# A two-helix minibinder against a DUF1440 domain-containing protein

The starting design is a 68-residue minibinder that lays two helices against a largely nonpolar, helical surface of its target, a DUF1440 domain-containing protein from a Gemmatimonadaceae bacterium. All structures and binding outcomes described here come from computation, not measurement.

Target sequence: MENRVDNELLGARDEPYSSQSQRLYLAGAGAGLVAGTVMAMTMMTFAISRHQSIWTMPNLIAAMWFGPVVATGRPGFPTLAGFLTHEVTSILMGMIALAWVAGLTGRRLLLASLAYAVASYPLVFSTVISWANPTMYQRAPMMDLTWGHMIYGMVFAAVYALILGRREKTTD

Starting design: FFFFFFLDDDDDDDDDEELISKIDDAMDEWDDDLDDAGPGASPEERAKILIKNTFKLASILLDALFNS

In silico complex, binder last:
């Protein structure tokens, strides 16, 4: 009971600044990873509905590294490279999202994550993809990718909230 | 329609119903733009439709975020 003020201050100060930042980065990275995986599964579902190979999208991403010859429907080493590129990008975008969504919960978190995903897609597509992956720029299924980014935003918000909610049990 | 399942956290709020309606209208307009452009639309024309409609959707989401 004594030093209650000191204990509260020490409790707040017992979490080093780097530990608080680490928690946020890990939550963003984890949410980004899961959201990216769900987005990839969504894009594979879209491919099936269009009578295309489920490997079309990762191979198209892989064209960034290996050129247009790998943008086929056949699985191979480029397919793995494309999938890994997608997952790494999803993790990075999730960590970047923290600058936008940190401190938000519930409906605000969902809306901010959706807005982030929806706005960042055309910006990255028109700037980075147009020069780094011209094959994807010309051939990408733009509407399917828009839906995929909305799915990313929704799943990111849900997983991010779950990670933070599990660490703060009394706030759910 | 399909957005009701993804936006629905607790839907007793009239603001949520208005937001869902705005998103639905925006998606309908997006479908109309694609129909008007047709299946032979150029990559540049498709990119214009994408940019217009994604920024419109982002605007709806940002208005809801800041007015909530």
């Amino acid at each position: 009971m004594e030093n209650r003020v000191d204990n509260e201050l020490l409790g707040a100060r017992d979490e080093p600044y780097s530990s608080q930042s680490q928690r946020l980065y890990l939550a963003g990275a984890g949410a980004g990873l899961v959201a990216g995986t769900v987005m990839a599964m969504t894009m594979m579902t879209f491919a099936i509905s269009r009578h295309q190979s489920i490997w079309t999208m990762p191979n198209l991403i892989a064209a960034m590294w290996f050129g247009p010859v790998v943008a086929t429907g056949r699985p191979g080493f480029p397919t793995l490279a494309g999938f890994l590129t997608h997952e790494v990008t999803s993790i990075l975008m999730g960590m970047i999202a923290l600058a936008w969504v940190a401190g938000l919960t519930g409906r605000r978190l969902l809306l901010a994550s959706l807005a982030y995903a929806v706005a960042s897609y055309p910006l990255v597509f028109s700037t980075v993809i147009s020069w780094a992956n011209p094959t994807m720029y010309q051939r990408a299924p733009m509407m399917d990718l828009t839906w995929g980014h909305m799915i990313y935003g929704m799943v990111f918000a849900a997983v991010y909230a779950l990670i933070l909610g599990r660490r703060e049990k009394t706030t759910d | 329609f399909f957005f009701f399942f993804f936006l629905d956290d607790d839907d007793d709020d009239d603001d949520d119903e208005e937001l869902i309606s705005k998103i639905d209208d925006a998606m309908d307009e997006w479908d109309d733009d694609l129909d008007d452009a047709g299946p032979g639309a150029s990559p540049e024309e498709r990119a214009k439709i994408l940019i217009k409609n994604t920024f419109k959707l982002a605007s709806i989401l940002l208005d809801a975020l800041f007015n909530s």

The binder's second helix supplies most of the interface. At one end, Arg46 and Leu50 rest on target Met142. In the middle, Thr54, Phe55 and Leu57 cover target Val118, Pro122 and Leu123. Further along, Leu61, Leu62, Ala64 and Leu65 meet the target between Arg108 and Ala115.

From the first helix, Met27, Trp30 and Leu34 cover target Met143, Thr146 and Trp147, while Asp16 forms a salt bridge with target Arg107. Phe6, in the binder's N-terminal loop, touches target Met154.

Each mutation is made in the reference, meaning the best binder so far, and judged against it.

## 1. Phe6 to Arg

After Phe6 to Arg, the modelled interface is plausibly as stable as before. The ring lies on target Met154, whereas arginine finds no lasting partner. Elsewhere, binder Ala58 and Phe66 pick up target Ala119 and Trp100, respectively, and Leu57 leaves target Val118. The loop contact appears dispensable, or its loss is offset. The starting design remains the reference.

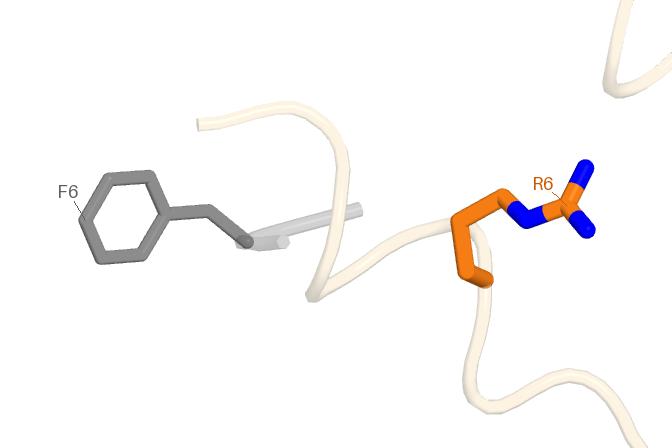
Phe6 to Arg, with the old binder laid onto the new pose and no target residue near enough to draw; close-ups show the old side chain gray, the new one orange and target residues blue. Each close-up shows one of several predicted models, with close polar atoms joined by dashes; some don't hold up in repeat predictions, and the text doesn't count them.

## 2. Leu57 to Ala

Leu57 to Ala is predicted to be unfavorable for binding. Leucine reaches from the second helix to target Val118, and the alanine design cannot be placed reliably on the target. A methyl group probably leaves this nonpolar region underfilled, although design 1 loses the Val118 contact without penalty, so that contact may not be the whole explanation. Leucine stays.

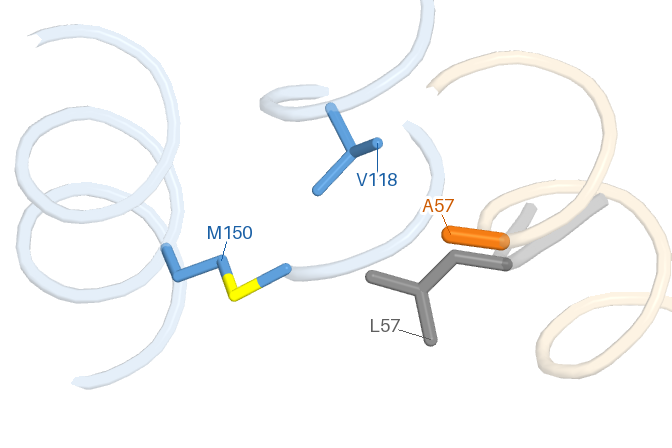
Leu57 to Ala, with target Val118 and Met150.

## 3. Phe6 to Met

The Phe6 to Met design should, by prediction, bind about as well as the reference. A flexible nonpolar chain replaces the ring that touches target Met154. The resulting pose is uncertain, so whether methionine inherits that contact is unknown. The mutation is not kept.

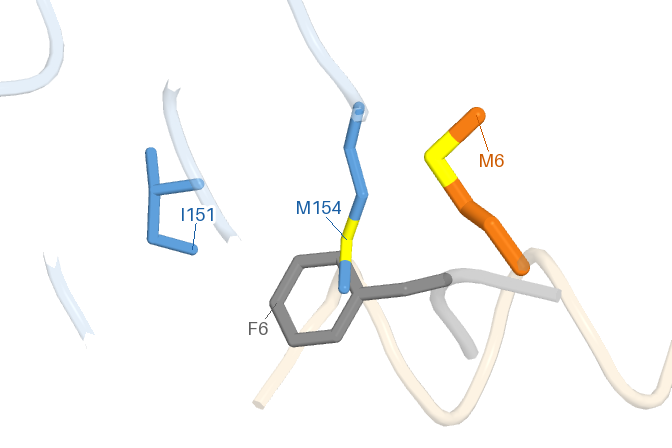
Phe6 to Met, laid onto the earlier design's pose, with target Ile151 and Met154.

## 4. Leu61 to Ile

Introduced into the reference, Leu61 to Ile produces no net change in computed binding. Isoleucine keeps the second helix against target Leu114 and Ala115 and adds Leu111, while binder Phe6 gains target Ala158. This aliphatic patch seems to accept either branching pattern. The reference keeps leucine.

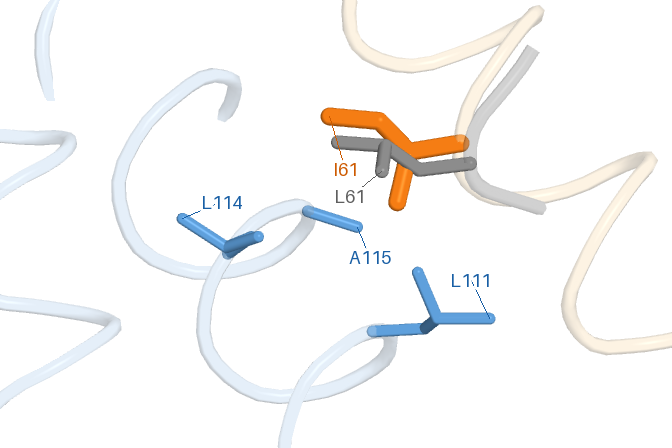
Leu61 to Ile, with target Leu111, Leu114 and Ala115.

## 5. Asp15 to Thr

For Asp15 to Thr, the prediction is that binding holds steady. Either residue at this first-helix position only grazes target Arg107, which suggests that the charge of Asp15 contributes little. A new contact between binder Pro43 and target Gln138 brings no evident advantage, and the reference stands.

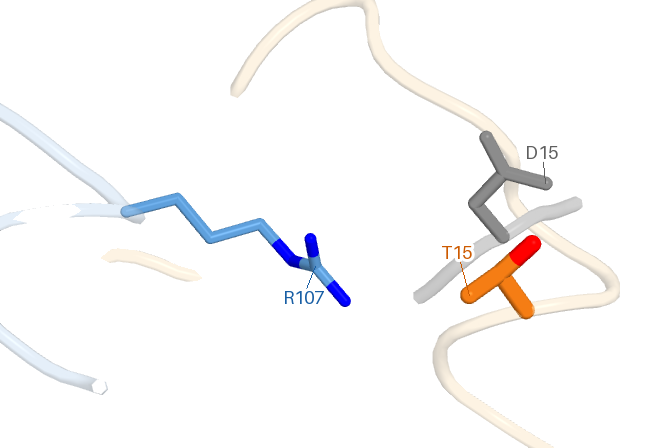
Asp15 to Thr, beside target Arg107.

## 6. Phe3 to Met

With Phe3 to Met, the binder is expected to bind just as tightly. Neither side chain makes a persistent contact from this loop position, so exchanging one nonpolar group for another plausibly leaves the interface undisturbed. Phe3 is retained.

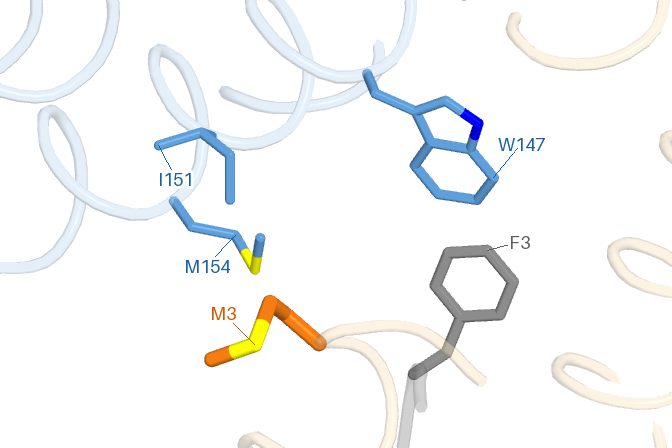
Phe3 to Met, with target Trp147, Ile151 and Met154.

## 7. Ala47 to Ser

The interface after Ala47 to Ser is predicted to be about as stable as before. Early in the second helix, alanine just brushes target Met142, and serine settles against it more fully. Binder Ala58 also gains target Ala119 as Leu57 loses target Val118. The added hydroxyl finds no hydrogen bond on the target, which may be why it offers so little. The reference is unchanged.

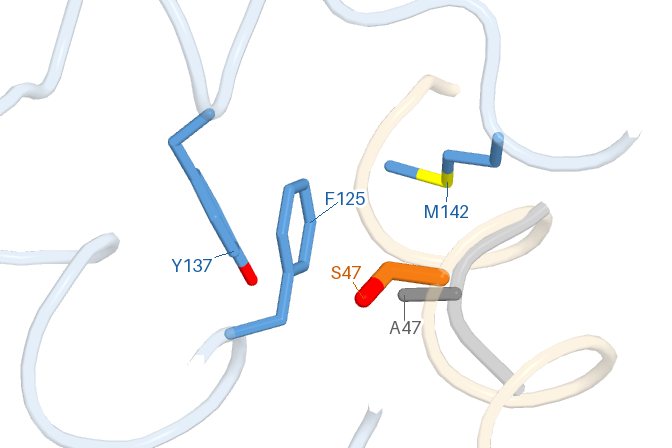
Ala47 to Ser, with target Phe125, Tyr137 and Met142.

## 8. Arg46 to His

Arg46 to His is computed to be unfavorable for binding. Arginine lies against target Met142, while the histidine design has no dependable pose. Despite its charged tip, arginine has a long aliphatic stem suited to a methionine neighbor, and a shorter, rigid imidazole may be unable to imitate it. Arg46 stays.

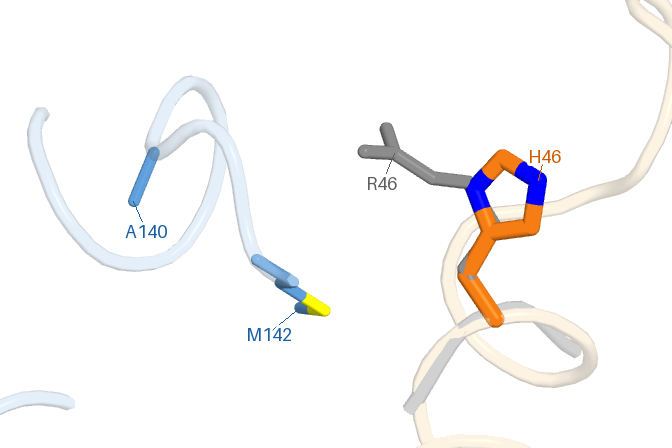
Arg46 to His, laid onto the earlier design's pose, with target Ala140 and Met142.

## 9. Ala58 to Met

The Ala58 to Met design is expected to bind less tightly than the reference. Alanine sits midway along the second helix, in glancing contact with target Val118 and Ala119. With methionine, the binder's placement becomes uncertain. Its particular shape, or the cost of ordering a flexible chain, may be responsible, but no contacts are available to settle the matter. The mutation is dropped.

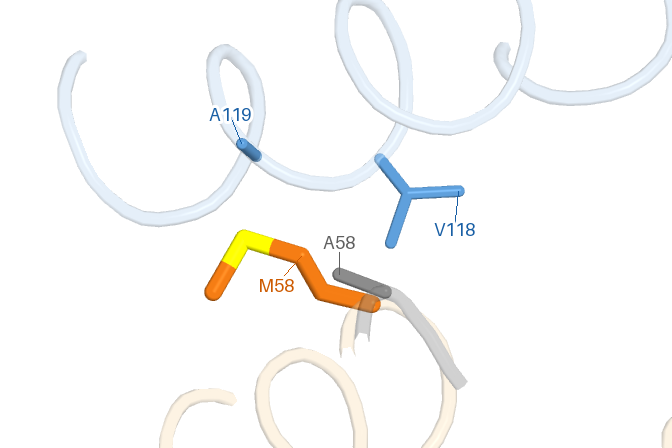
Ala58 to Met, facing target Val118 and Ala119.

## 10. Leu34 to Glu

Introduced into the reference, Leu34 to Glu produces a predicted loss in binding. Leucine on the first helix covers target Met143, and the glutamate design yields no trustworthy arrangement. A carboxylate pressed against methionine would shed water without gaining a countercharge, a likely source of the penalty. Leucine is retained.

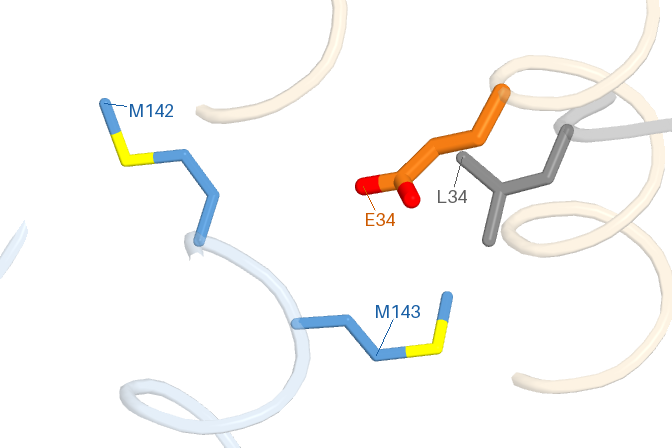
Leu34 to Glu, with target Met142 and Met143.

## 11. Ala47 to Asn

For Ala47 to Asn, the computed result is that binding improves. Where alanine merely skims target Met142, asparagine forms a hydrogen bond with target Ser126 and lies against Tyr137. The amide side chain appears long enough to engage a site that alanine and serine do not reach, and its polarity suits these hydroxyl-bearing neighbors. This design becomes the reference.

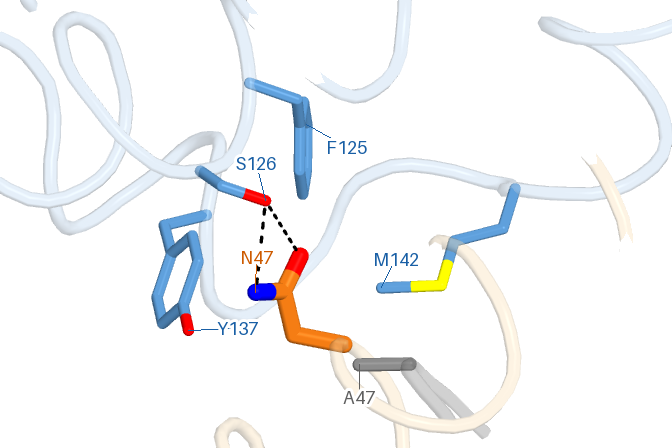
Ala47 to Asn, with target Phe125, Ser126, Tyr137 and Met142.

## 12. Asp31 to Gln

With Asp31 to Gln, the binder is expected to bind about as tightly as before. Neither residue engages the target consistently from this first-helix position. Elsewhere, binder Arg46 gains a hydrogen bond to the backbone of target Ala140, while the backbone of binder Ser68 loses one to target Arg108. These changes may cancel, and the mutation is not carried forward.

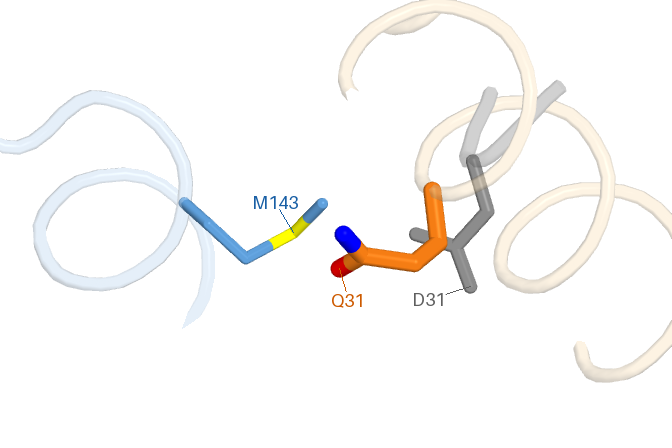
Asp31 to Gln, near target Met143.

## 13. Asn47 to Gln

After Asn47 to Gln, the modelled interface is plausibly as stable as that of the reference. Glutamine touches target Ser126 and Tyr137 but lacks asparagine's hydrogen bond. Binder Phe6 and Met27 gain target Met154 and Met143, respectively, and Arg46 hydrogen-bonds to the backbone of target Ala140. Either reaching the site matters more than the bond itself, or these additions compensate. Asn47 stays.

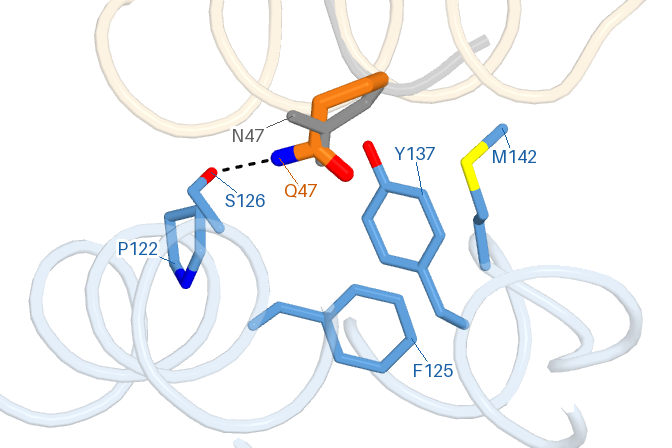
Asn47 to Gln, with target Pro122, Phe125, Ser126, Tyr137 and Met142.

## 14. Ala58 to Phe

Ala58 to Phe is predicted to be neutral for binding. In the current reference, alanine rests on target Ala119, and the ring extends this contact to Ala115. In exchange, binder Phe55 loses target Pro122 and Leu123, and Leu62 loses target Ala115. The ring seems to gain surface at its neighbors' expense. Its acceptance also suggests that bulk alone does not explain the methionine result, though the reference has since changed. Alanine is retained.

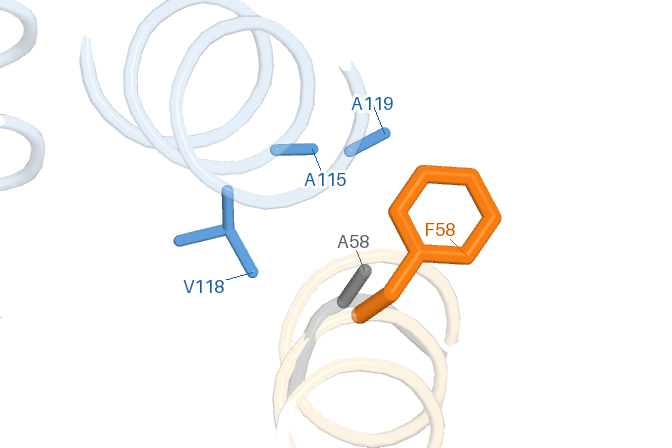
Ala58 to Phe, with target Ala115, Val118 and Ala119.

## 15. Thr54 to Ile

The Thr54 to Ile design should, by prediction, bind less tightly than the reference. Threonine meets target Pro122 from the middle of the second helix, and the isoleucine design cannot be positioned with confidence. Both residues are beta-branched, so the extra bulk or the missing hydroxyl is the likelier cause. Thr54 stays.

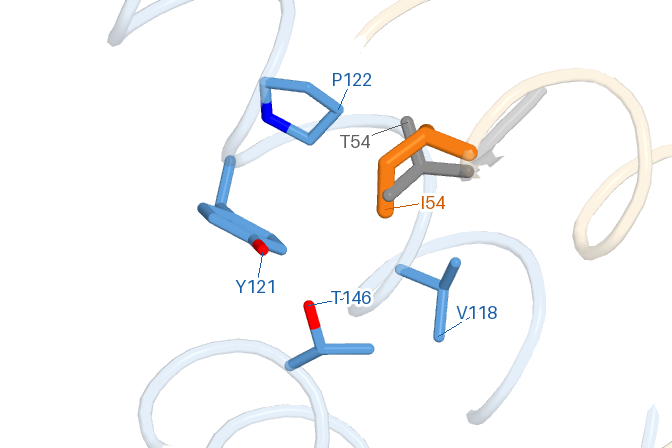
Thr54 to Ile, with target Val118, Tyr121, Pro122 and Thr146.

## 16. Leu7 to Phe

Introduced into the reference, Leu7 to Phe produces a gain in predicted binding. Neither residue holds a steady contact from the loop in this comparison. The changes lie in the helices: binder Met27 gains target Met143, Ile51 replaces Phe55 on target Pro122, and Leu62 leaves target Trp100. The effect may be indirect, and the contacts do not clearly explain it. This design, carrying Phe7 and Asn47, becomes the reference.

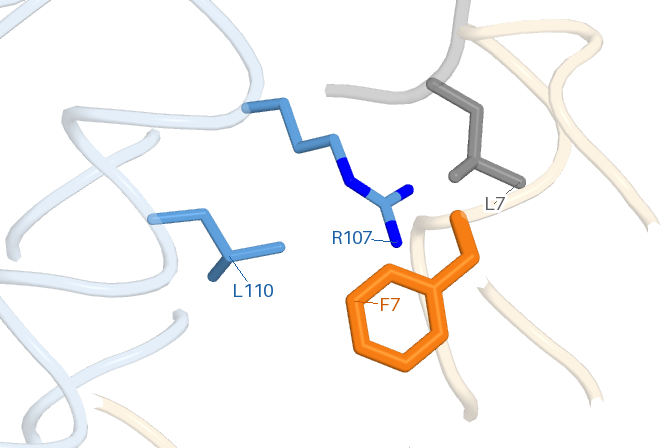
Leu7 to Phe, with the old binder laid onto the new pose, beside target Arg107 and Leu110.

## 17. Leu65 to Tyr

For Leu65 to Tyr, the prediction is that binding holds steady. Near the end of the second helix, tyrosine preserves leucine's packing against target Arg108, Leu111 and Ala112 and adds a hydrogen bond to Arg108. Binder Phe3 gains target Met154, and Phe55 takes over from Ile51 on target Pro122. The new bond may simply replace bonds to water. The reference keeps leucine.

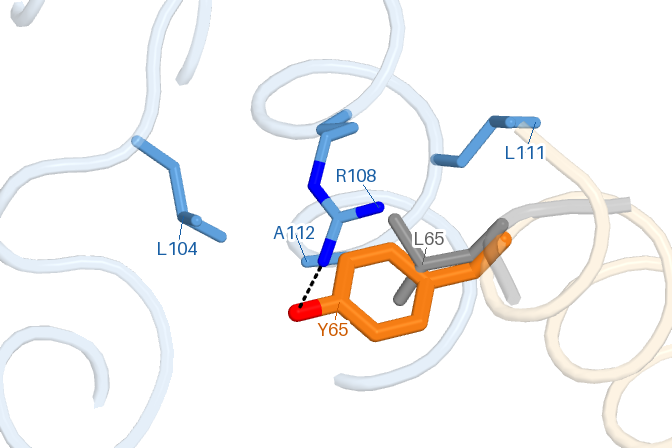
Leu65 to Tyr, with target Leu104, Arg108, Leu111 and Ala112.

## 18. Asp8 to Asn

With Asp8 to Asn, the binder is expected to bind less tightly. This loop position has no stable target partner in either form. Binder Phe3 and Phe7 gain target Leu114 and Arg107, respectively, and Phe55 again replaces Ile51 on target Pro122. These contacts do not account for the loss, which might instead reflect a longer-range role for the negative charge. Asp8 is retained.

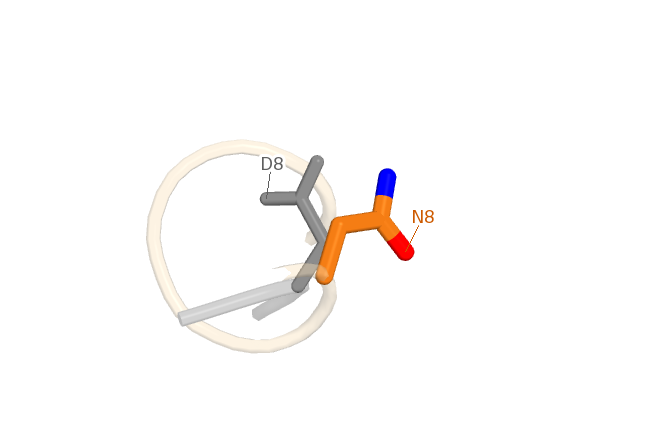
Asp8 to Asn, with no target residue near enough to draw.

## 19. Trp30 to Phe

The interface after Trp30 to Phe is predicted to be far more stable. Phenylalanine keeps tryptophan's contacts with target Met143 and Thr146. Around it, binder Met27 gains target Thr146 and Met150, and Asp31 comes to rest on target Met143. The smaller ring plausibly lets the first helix seat more closely, bringing its neighbors into play. The mutation is kept.

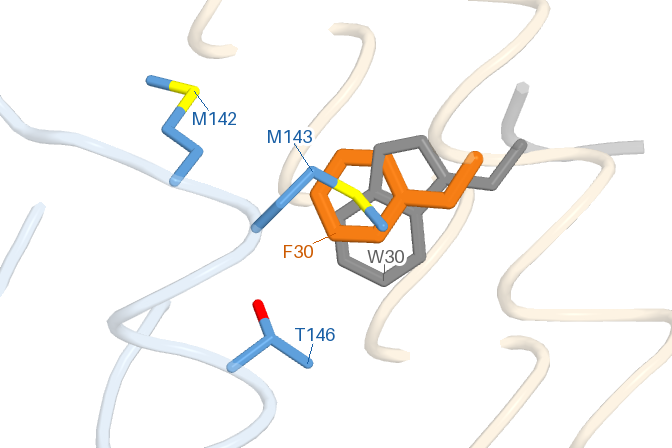
Trp30 to Phe, with target Met142, Met143 and Thr146.

## The final design and what the target asks of a binder

The best design overall is design 19, which combines Leu7 to Phe, Trp30 to Phe and Ala47 to Asn. It is predicted to bind far better than the starting design, and its interface is modelled with confidence.

Final design: FFFFFFFDDDDDDDDDEELISKIDDAMDEFDDDLDDAGPGASPEERNKILIKNTFKLASILLDALFNS

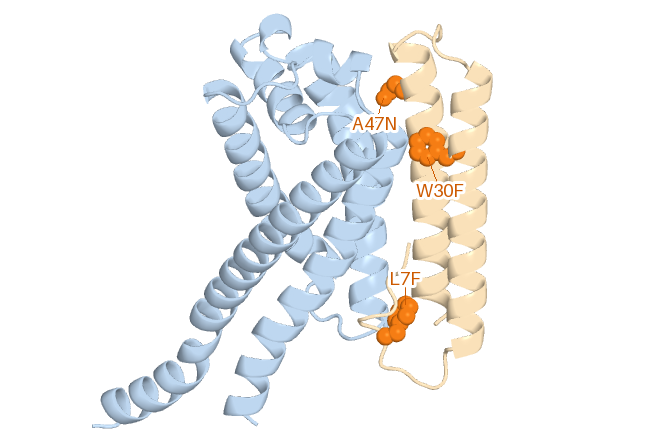
The whole final complex, with the target pale blue, the binder pale orange and the side chains that differ from the start as orange spheres.

The predictions favor a mostly aliphatic face on the binder's second helix, where Leu50, Leu57, Leu61, Leu62 and Leu65 follow the target from Phe125 back to Arg108. Position 61 also accepts isoleucine, and position 65 tyrosine. Polar residues have specific places on this face: threonine at 54 against target Pro122, arginine at 46 along target Met142, and an amide at 47 long enough to reach target Ser126 and Tyr137.

On the first helix, they favor nonpolar side chains around target Met143: leucine at 34, phenylalanine over tryptophan at 30, and Met27 spreading onto target Thr146, Trp147 and Met150. Binder Asp16 retains its salt bridge with target Arg107, though its contribution is untested. In the loop, Phe7, which touches target Leu110 in the final complex, and Asp8 are preferred for less certain reasons.

The predictions argue against a negative charge at binder position 34, alanine at 57, histidine at 46, isoleucine at 54, methionine at 58 and asparagine at 8. An added contact or hydrogen bond often leaves computed binding unchanged, and the largest predicted gain comes from a side chain that keeps its own contacts while apparently making room for its neighbors to form theirs.